Student: The target is a TSP type-1 domain from mouse thrombospondin type-1 domain-containing protein 7B: PRYSWRTSEWKECQVSLLLEQHDPLWHETGPICGGGIQTREVYCAQSLPATIASRTKEVSRPVERTLCLGPAPSASQLCNVPCS

The starting binder is a nanobody: EVQLVESGGGLVQPGGSLRLSCAASGFTVSSSYMSWVRQAPGKGLEWIGRISRGGSTSYNPSLESLVTISRDNSKNTLYLQMNSLRAEDTATYYCARSFDDGDDDDYEYLYWGQGTTVTVSS

In silico complex, binder last:
């Protein structure tokens, strides 16, 4: 079986995730720009062959994380929302 | 959380028809490429077809005359209509969600249903 780390696209940058003193649950109008954190799904995937008529294509699906070698890609990173 | 739940499987006579459903939650079905894949007992995976974000469908040429993929965005549900069923169509049918544009021959499905079983037998 062939296993590899896969990631989703990055979710929208969340400025409020860096601001300890500002909780978005308390304010609908919290910070709208500046530094933030964005997240993504990170998962271990198994590549499987699938047939399409006479051809074979690869399909991947998530499996137990311990099956992937090496460290997982980061599930979060710093980001910035322009203020203008 | 993202979930896909297939339903509609069961026992059907040869020549019969059946419509499978895939209820999605945690995302909007029209925001992704959605696919149907099946696996007959003791066999490998077989790709059935997909529907694009815009609603365009693409099918496995071997199954094209027998299947139709559709969706109902108001119910956030994907469908697989199967007609003229044969014993060889006995399989577990899965729906799956791709993050890819779906432009190449390799398909990545981050989210995968548990499957619904169709048995075609007289």
């Amino acid at each position: 079986p062939r296993y590899s780390w896969r990631t989703s696209e990055w979710k929208e940058c969340q400025v409020s995730l860096l601001l300890e003193q500002h909780d978005p649950l308390w304010h609908e109008t919290g910070p709208i720009c500046g530094g933030g954190i964005q997240t993504r799904e990170v998962y271990c995937a198994q590549s499987l062959p699938a047939t399409i008529a006479s051809r074979t294509k690869e399909v991947s699906r998530p499996v137990e994380r311990t099956l992937c070698l090496g460290p997982a890609p980061s599930a979060s990173q710093l980001c910035n929302v322009p203020c203008s | 959380e993202v979930q896909l739940v297939e339903s509609g499987g069961g026992l059907v006579q040869p020549g019969g028809s059946l419509r499978l459903s895939c209820a999605a939650s945690g995302f909007t079905v029209s925001s992704s490429y959605m696919s149907w894949v099946r696996q007959a007992p003791g066999k490998g995976l077989e790709w059935i077809g997909r529907i694009s974000r815009g609603g365009s469908t693409s099918y496995n040429p071997s199954l094209e005359s027998l299947v139709t993929i559709s969706r109902d965005n108001s119910k956030n549900t994907l469908y697989l209509q199967m007609n003229s069923l044969r014993a060889e169509d006995t399989a577990t049918y899965y729906c799956a969600r791709s993050f890819d544009d779906g432009d190449d021959d390799d398909y990545e499905y981050l989210y995968w249903g548990q499957g619904t079983t169709v048995t075609v037998s007289s």

Where is the site?

Tutor: It lies mostly on strands, taking in target Arg6 to Glu9, Glu41, Tyr43, Leu48 to Ala53 and Lys57 to Pro62. Numbering is sequential along each chain, without an antibody scheme. Every structure and outcome here is computed rather than measured. We compare each step with the best design so far, the reference.

Student: Imagine mutating the binder's CDR3 loop: glutamate 108 to leucine, tyrosine 109 to valine and leucine 110 to glutamate. How would affinity compare?

Tutor: The starting binder has no reliable pose, so its contacts are unknown. Predicted affinity is probably lower, and the variant cannot be placed either.

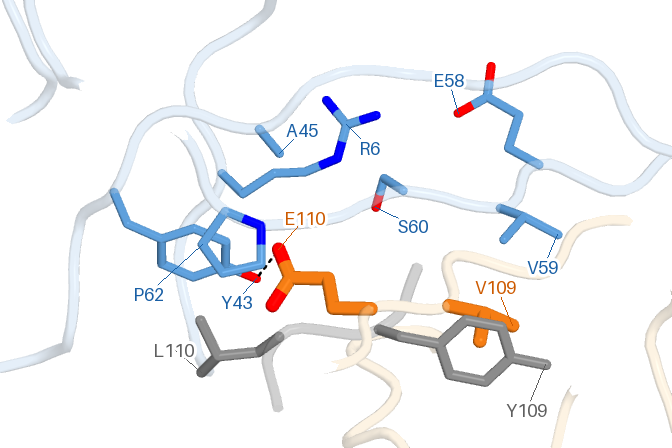
Tyrosine 109 to valine and leucine 110 to glutamate near target Tyr43 and Val59, with old side chains gray, new ones orange and target residues blue. Each close-up shows one of several predicted models, with close polar atoms joined by dashes; some don't hold up in repeat predictions, and the text doesn't count them.

Student: Would aspartate 106 to tyrosine, glutamate 108 to tyrosine and leucine 110 to tryptophan raise or lower binding?

Tutor: Lower it, the prediction says. With three added aromatics, there is still no dependable pose to explain why.

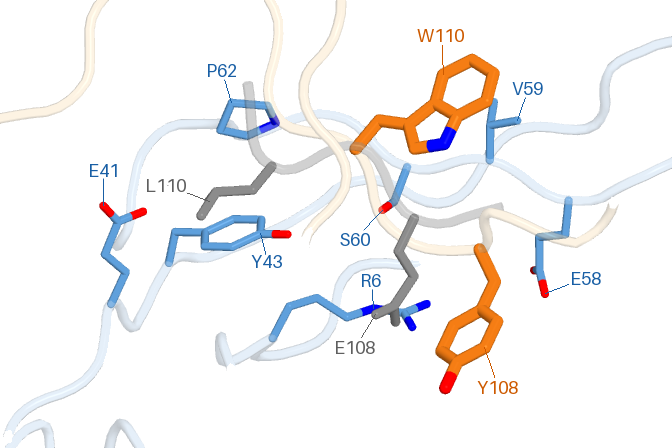
Leucine 110 to tryptophan and glutamate 108 to tyrosine, with target Arg6, Glu41 and Tyr43.

Student: Should aspartate 105 to serine, aspartate 106 to arginine and tyrosine 107 to valine make binding worse?

Tutor: Yes, predicted binding is worse. Placement remains uncertain, and the start stays the reference.

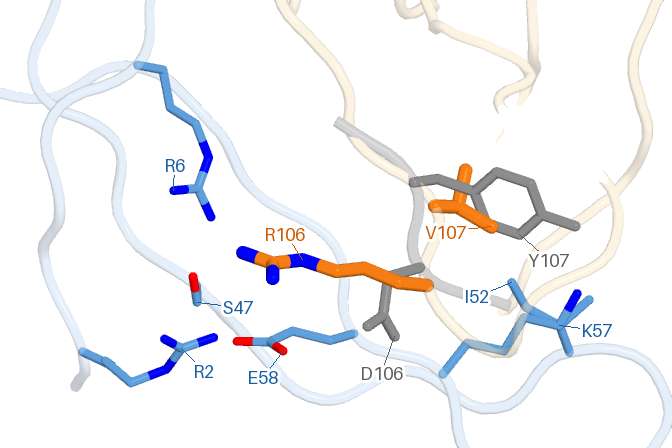
Tyrosine 107 to valine and aspartate 106 to arginine, with target Ile52, Lys57 and Glu58.

Student: Suppose we change phenylalanine 99 to leucine and tyrosine 109 to phenylalanine. How does that compare?

Tutor: Predicted affinity is higher, making this the reference. A pose emerges: Leu99 rests against target Ser8 and Tyr43, while Phe109 meets target Val59 and forms a backbone hydrogen bond with Ser60. A smaller residue at 99 may fit more easily, but this step cannot separate the two mutations.

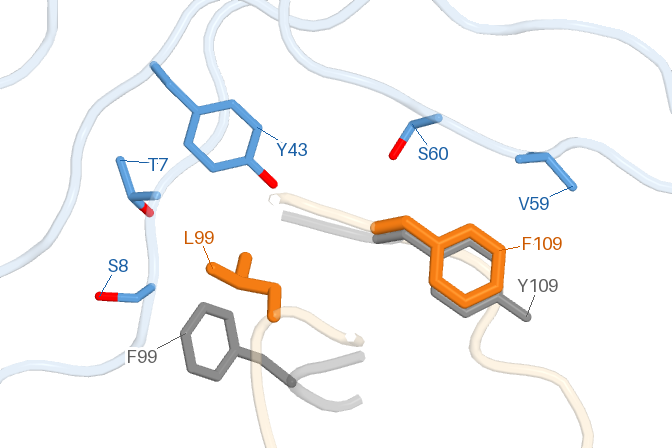
Tyrosine 109 to phenylalanine and phenylalanine 99 to leucine, with target Ser8, Tyr43 and Val59.

Student: Binder Asp100 touches target Ser8 and the like-charged Glu9. Would aspartate 100 to histidine raise or lower binding?

Tutor: Neither, as modelled, so aspartate stays. Histidine only grazes target Thr7 and Ser8. Lost packing may offset the relief from repulsion, despite added contacts elsewhere.

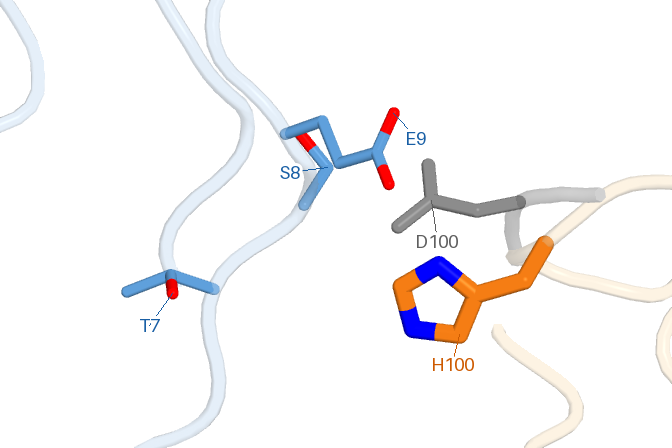
Aspartate 100 to histidine, with target Thr7, Ser8 and Glu9.

Student: Binder Asp105 forms a salt bridge with target Lys57, and Glu108 forms one with target Arg6 while hydrogen bonding to Tyr43. Should aspartate 105 to tryptophan with glutamate 108 to glutamine bind worse?

Tutor: Yes, it is predicted to, and the pose becomes uncertain. Removing two acids that face positive residues may be the cause, as may tryptophan's bulk.

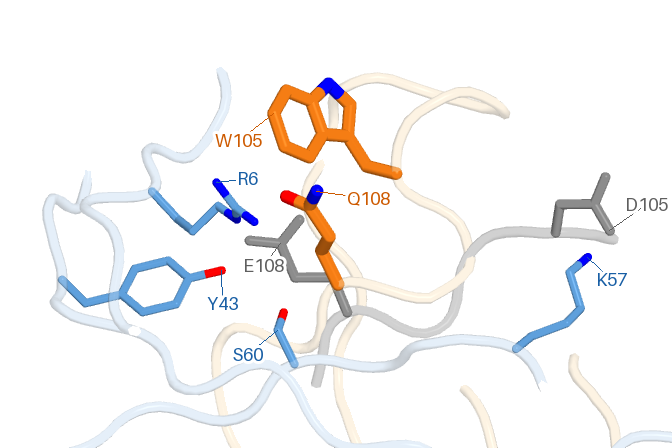
Glutamate 108 to glutamine and aspartate 105 to tryptophan, with target Arg6, Tyr43 and Lys57.

Student: Picture leucine 99 to phenylalanine, tyrosine 107 to isoleucine and leucine 110 to methionine. What happens to affinity?

Tutor: On the target, Leu99 touches Ser8 and Tyr43, Tyr107 touches Ile52, Val59 and the Ser60 backbone, and Leu110 touches Glu41 and Tyr43. Computed affinity falls. Three packing residues change together and no trustworthy pose remains, so none can be singled out.

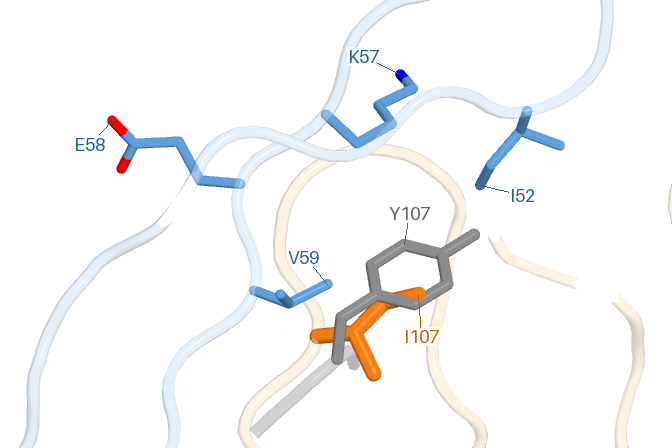
Tyrosine 107 to isoleucine, with target Ile52 and Val59.

Student: Would leucine 99 to phenylalanine, beside target Ser8 and Tyr43, plus glutamate 108 to aspartate, beside target Arg6, raise or lower binding?

Tutor: Neither; expected binding is about the same, and the reference stands. The pose is too uncertain to interpret.

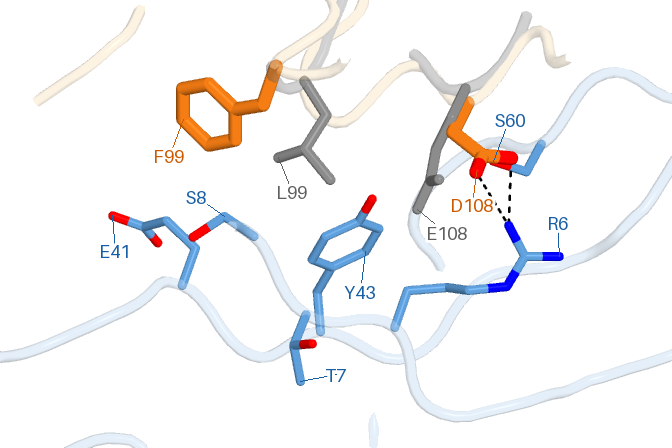
Glutamate 108 to aspartate and leucine 99 to phenylalanine, with target Arg6, Ser8 and Tyr43.

Student: Should glutamate 108 to aspartate alone bind worse, given glutamate's bonds to target Arg6 and Tyr43?

Tutor: No, it is predicted to bind better and becomes the reference. Asp108 keeps the salt bridge and hydrogen bonds to target Ser60 instead of Tyr43, so the shorter side chain may fit this spot better. The previous step differs only by Phe99, which suggests that residue cancels the gain.

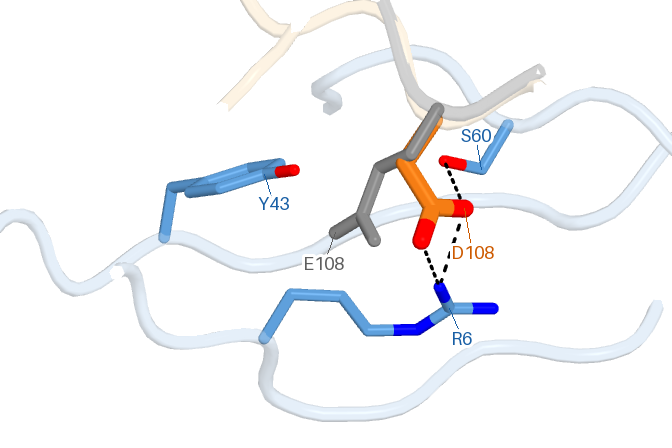
Glutamate 108 to aspartate, with target Arg6, Tyr43 and Ser60.

Student: Asp108 now holds target Arg6 and Ser60, and Leu110 lies against target Glu41 and Tyr43. How would aspartate 108 to glutamine with leucine 110 to tryptophan compare?

Tutor: Predicted affinity is far lower, with no credible pose. Glutamine is longer and uncharged, and tryptophan may crowd the surface that leucine fits; either could contribute.

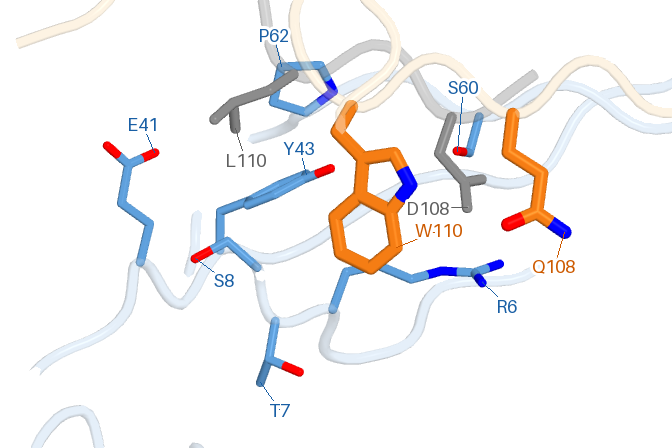
Leucine 110 to tryptophan and aspartate 108 to glutamine, with target Arg6, Glu41 and Tyr43.

Student: Which way would aspartate 100 to asparagine and tyrosine 107 to leucine move binding?

Tutor: Asp100 sits against target Ser8 and Glu9, and Tyr107 against target Ile52 and Val59. Predicted binding rises, and both mutations carry forward. Asn100 keeps a hydrogen bond to the Glu9 backbone without the charge repulsion, which plausibly helps. Leu107 lies along target Lys57, Glu58 and Val59, preserving the backbone bond to Ser60.

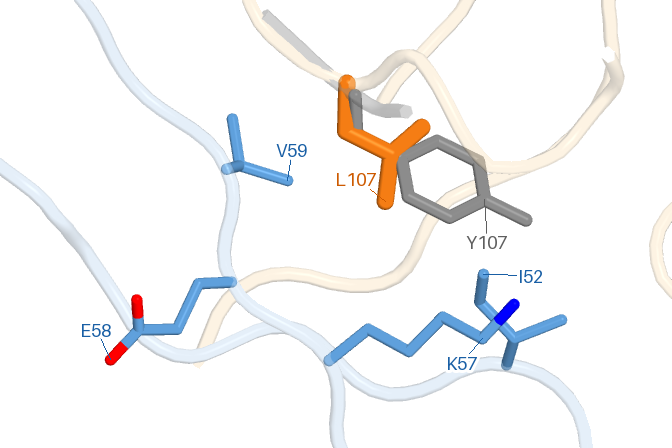
Tyrosine 107 to leucine, with target Ile52, Lys57, Glu58 and Val59.

Student: Should aspartate 108 to glutamate, at target Arg6 and Ser60, with phenylalanine 109 to tyrosine, at target Val59, bind worse?

Tutor: No, about the same in the prediction, so neither is kept. Glu108 retains the salt bridge but loses the Ser60 hydrogen bond, while Tyr109 makes the same contacts as phenylalanine. New contacts elsewhere, including binder Leu110 with target Pro62, may compensate.

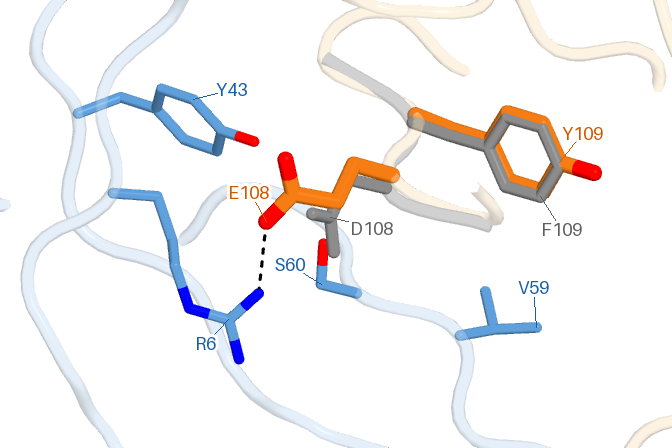
Phenylalanine 109 to tyrosine and aspartate 108 to glutamate, with target Arg6, Val59 and Ser60.

Student: Imagine only aspartate 108 to asparagine, removing the charge facing target Arg6. How does affinity compare?

Tutor: Computed affinity is roughly unchanged, and aspartate stays. Asn108 loses the salt bridge but still hydrogen bonds to target Ser60, suggesting that a short polar side chain can serve without a charge.

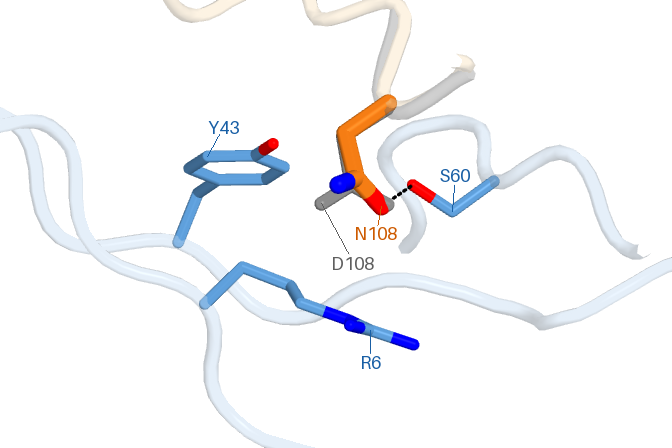
Aspartate 108 to asparagine, with target Arg6, Tyr43 and Ser60.

Student: Would leucine 99 to tyrosine and leucine 110 to asparagine raise or lower binding?

Tutor: Both leucines touch target Tyr43, with 99 also reaching Thr7 and Ser8, and 110 reaching Glu41. Modelled binding stays level, so the reference holds. Tyr99 hydrogen bonds to Ser8 and touches Glu41, while Asn110 still meets Tyr43. New polar bonds may balance lost hydrophobic contact.

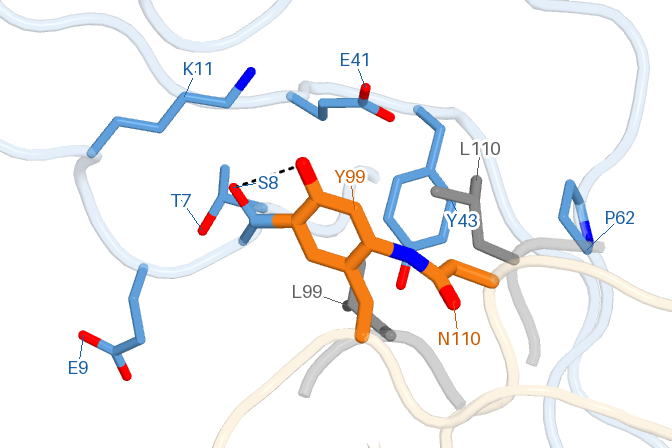
Leucine 99 to tyrosine and leucine 110 to asparagine, with target Ser8, Glu41 and Tyr43.

Student: Should leucine 99 to asparagine, asparagine 100 to arginine and leucine 107 to tryptophan make binding worse?

Tutor: The first two cover target Thr7 to Glu9 and Tyr43, and Leu107 runs along target Lys57 to Ser60. The variant is predicted to bind better, and all three carry forward. Asn99 hydrogen bonds to Tyr43 and the Thr7 backbone, Arg100 forms a salt bridge with Glu9, and Trp107 reaches target Ile52. Better polar and charge pairing is a plausible reason, though no mutation is isolated.

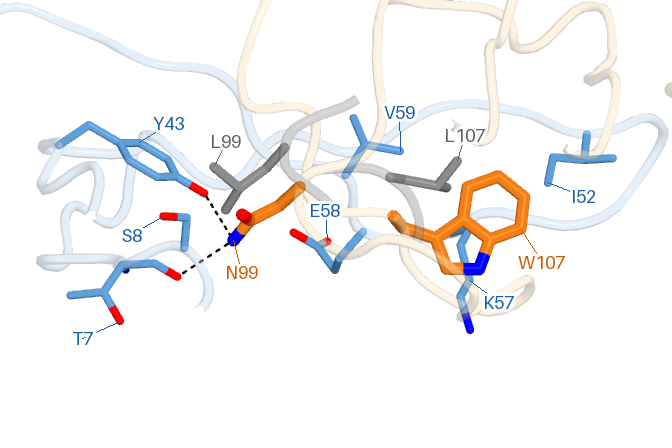
Leucine 107 to tryptophan and leucine 99 to asparagine, with target Thr7, Tyr43 and Ile52.

Student: Trp107 touches target Ile52, Lys57 and Val59, while Tyr111 just brushes target Glu41. How would tryptophan 107 to tyrosine with tyrosine 111 to arginine compare?

Tutor: Expected affinity is comparable, so neither is adopted. Arg111 gains a salt bridge with Glu41, but Tyr107 loses Lys57 and the binder framework loses some packing, perhaps an even trade.

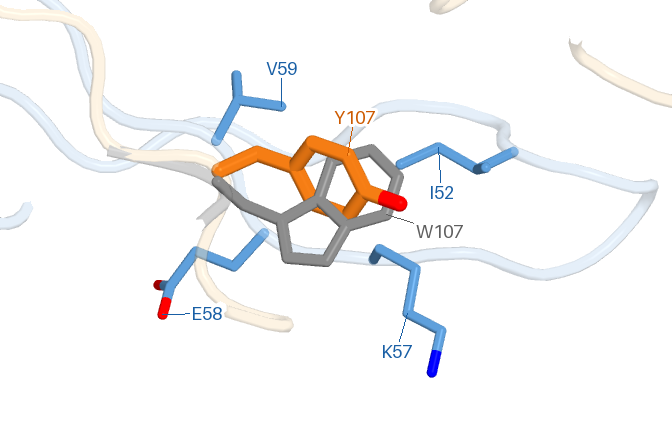
Tryptophan 107 to tyrosine, with target Ile52, Lys57 and Val59.

Student: Would changing that same tryptophan 107 to leucine, plus leucine 110 to isoleucine beside target Glu41 and Tyr43, raise or lower binding?

Tutor: Raise it, by the prediction, giving a new reference. Leu107 keeps target Val59 and the Ser60 backbone bond, and Ile110 keeps both neighbors. Binder Asn99 gains packing against target Tyr43, as does binder Trp112 against Val59. The loop may settle better, though the mutated residues' own contacts do not explain the gain.

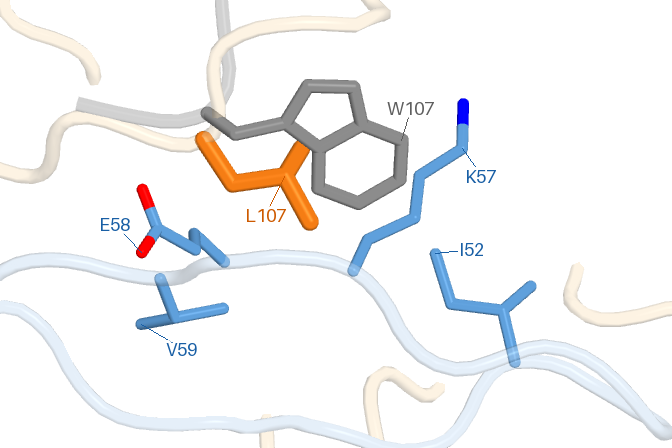
Tryptophan 107 to leucine, with target Ile52, Lys57 and Val59.

Student: Leu107 and Phe109 both touch target Val59 and bond to the Ser60 backbone. Should leucine 107 to arginine with phenylalanine 109 to glutamate bind worse?

Tutor: Yes, far worse in the prediction, and the pose is no longer reliable. Two charged side chains probably make poor partners for a hydrophobic valine.

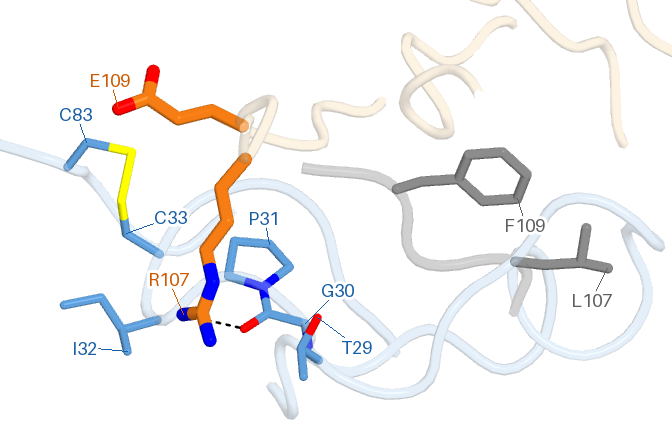
Leucine 107 to arginine and phenylalanine 109 to glutamate, with the old binder laid onto the new pose near target Pro31, Ile32 and Cys33.

Student: Which design is best overall?

Tutor: The one carrying Asn99, Arg100, Leu107, Asp108, Phe109 and Ile110: EVQLVESGGGLVQPGGSLRLSCAASGFTVSSSYMSWVRQAPGKGLEWIGRISRGGSTSYNPSLESLVTISRDNSKNTLYLQMNSLRAEDTATYYCARSNRDGDDDDLDFIYWGQGTTVTVSS

It is predicted to bind far better than the start, with moderate confidence in its interface.

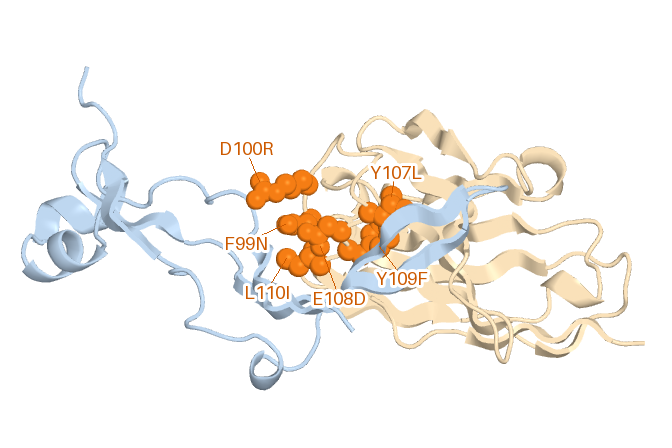
The final complex, with the target pale blue, the binder pale orange and side chains that differ from the start as orange spheres.

Student: So what does this target want from a binder?

Tutor: The predictions favor hydrophobic residues at binder 107 and 109, flanking target Val59 while their backbones pair with Ser60. Between them, 108 suits a short polar residue, aspartate or asparagine, facing target Arg6 and Ser60. They also favor, in combination, a small hydrogen bonding residue at 99 for target Thr7 and Tyr43, a positive charge at 100 for target Glu9, and isoleucine at 110 against target Glu41 and Tyr43.

The framework contributes too: binder Leu45 to Trp47, Asn60 and Pro61 meet the target stretch from Leu48 to Ala53, and binder Trp112 lies against target Val59 and Arg61.

The predictions disfavor charging 107 and 109 together, and phenylalanine at 99. Tryptophan at 110 and glutamine at 108 also look risky, although each appears only alongside other mutations.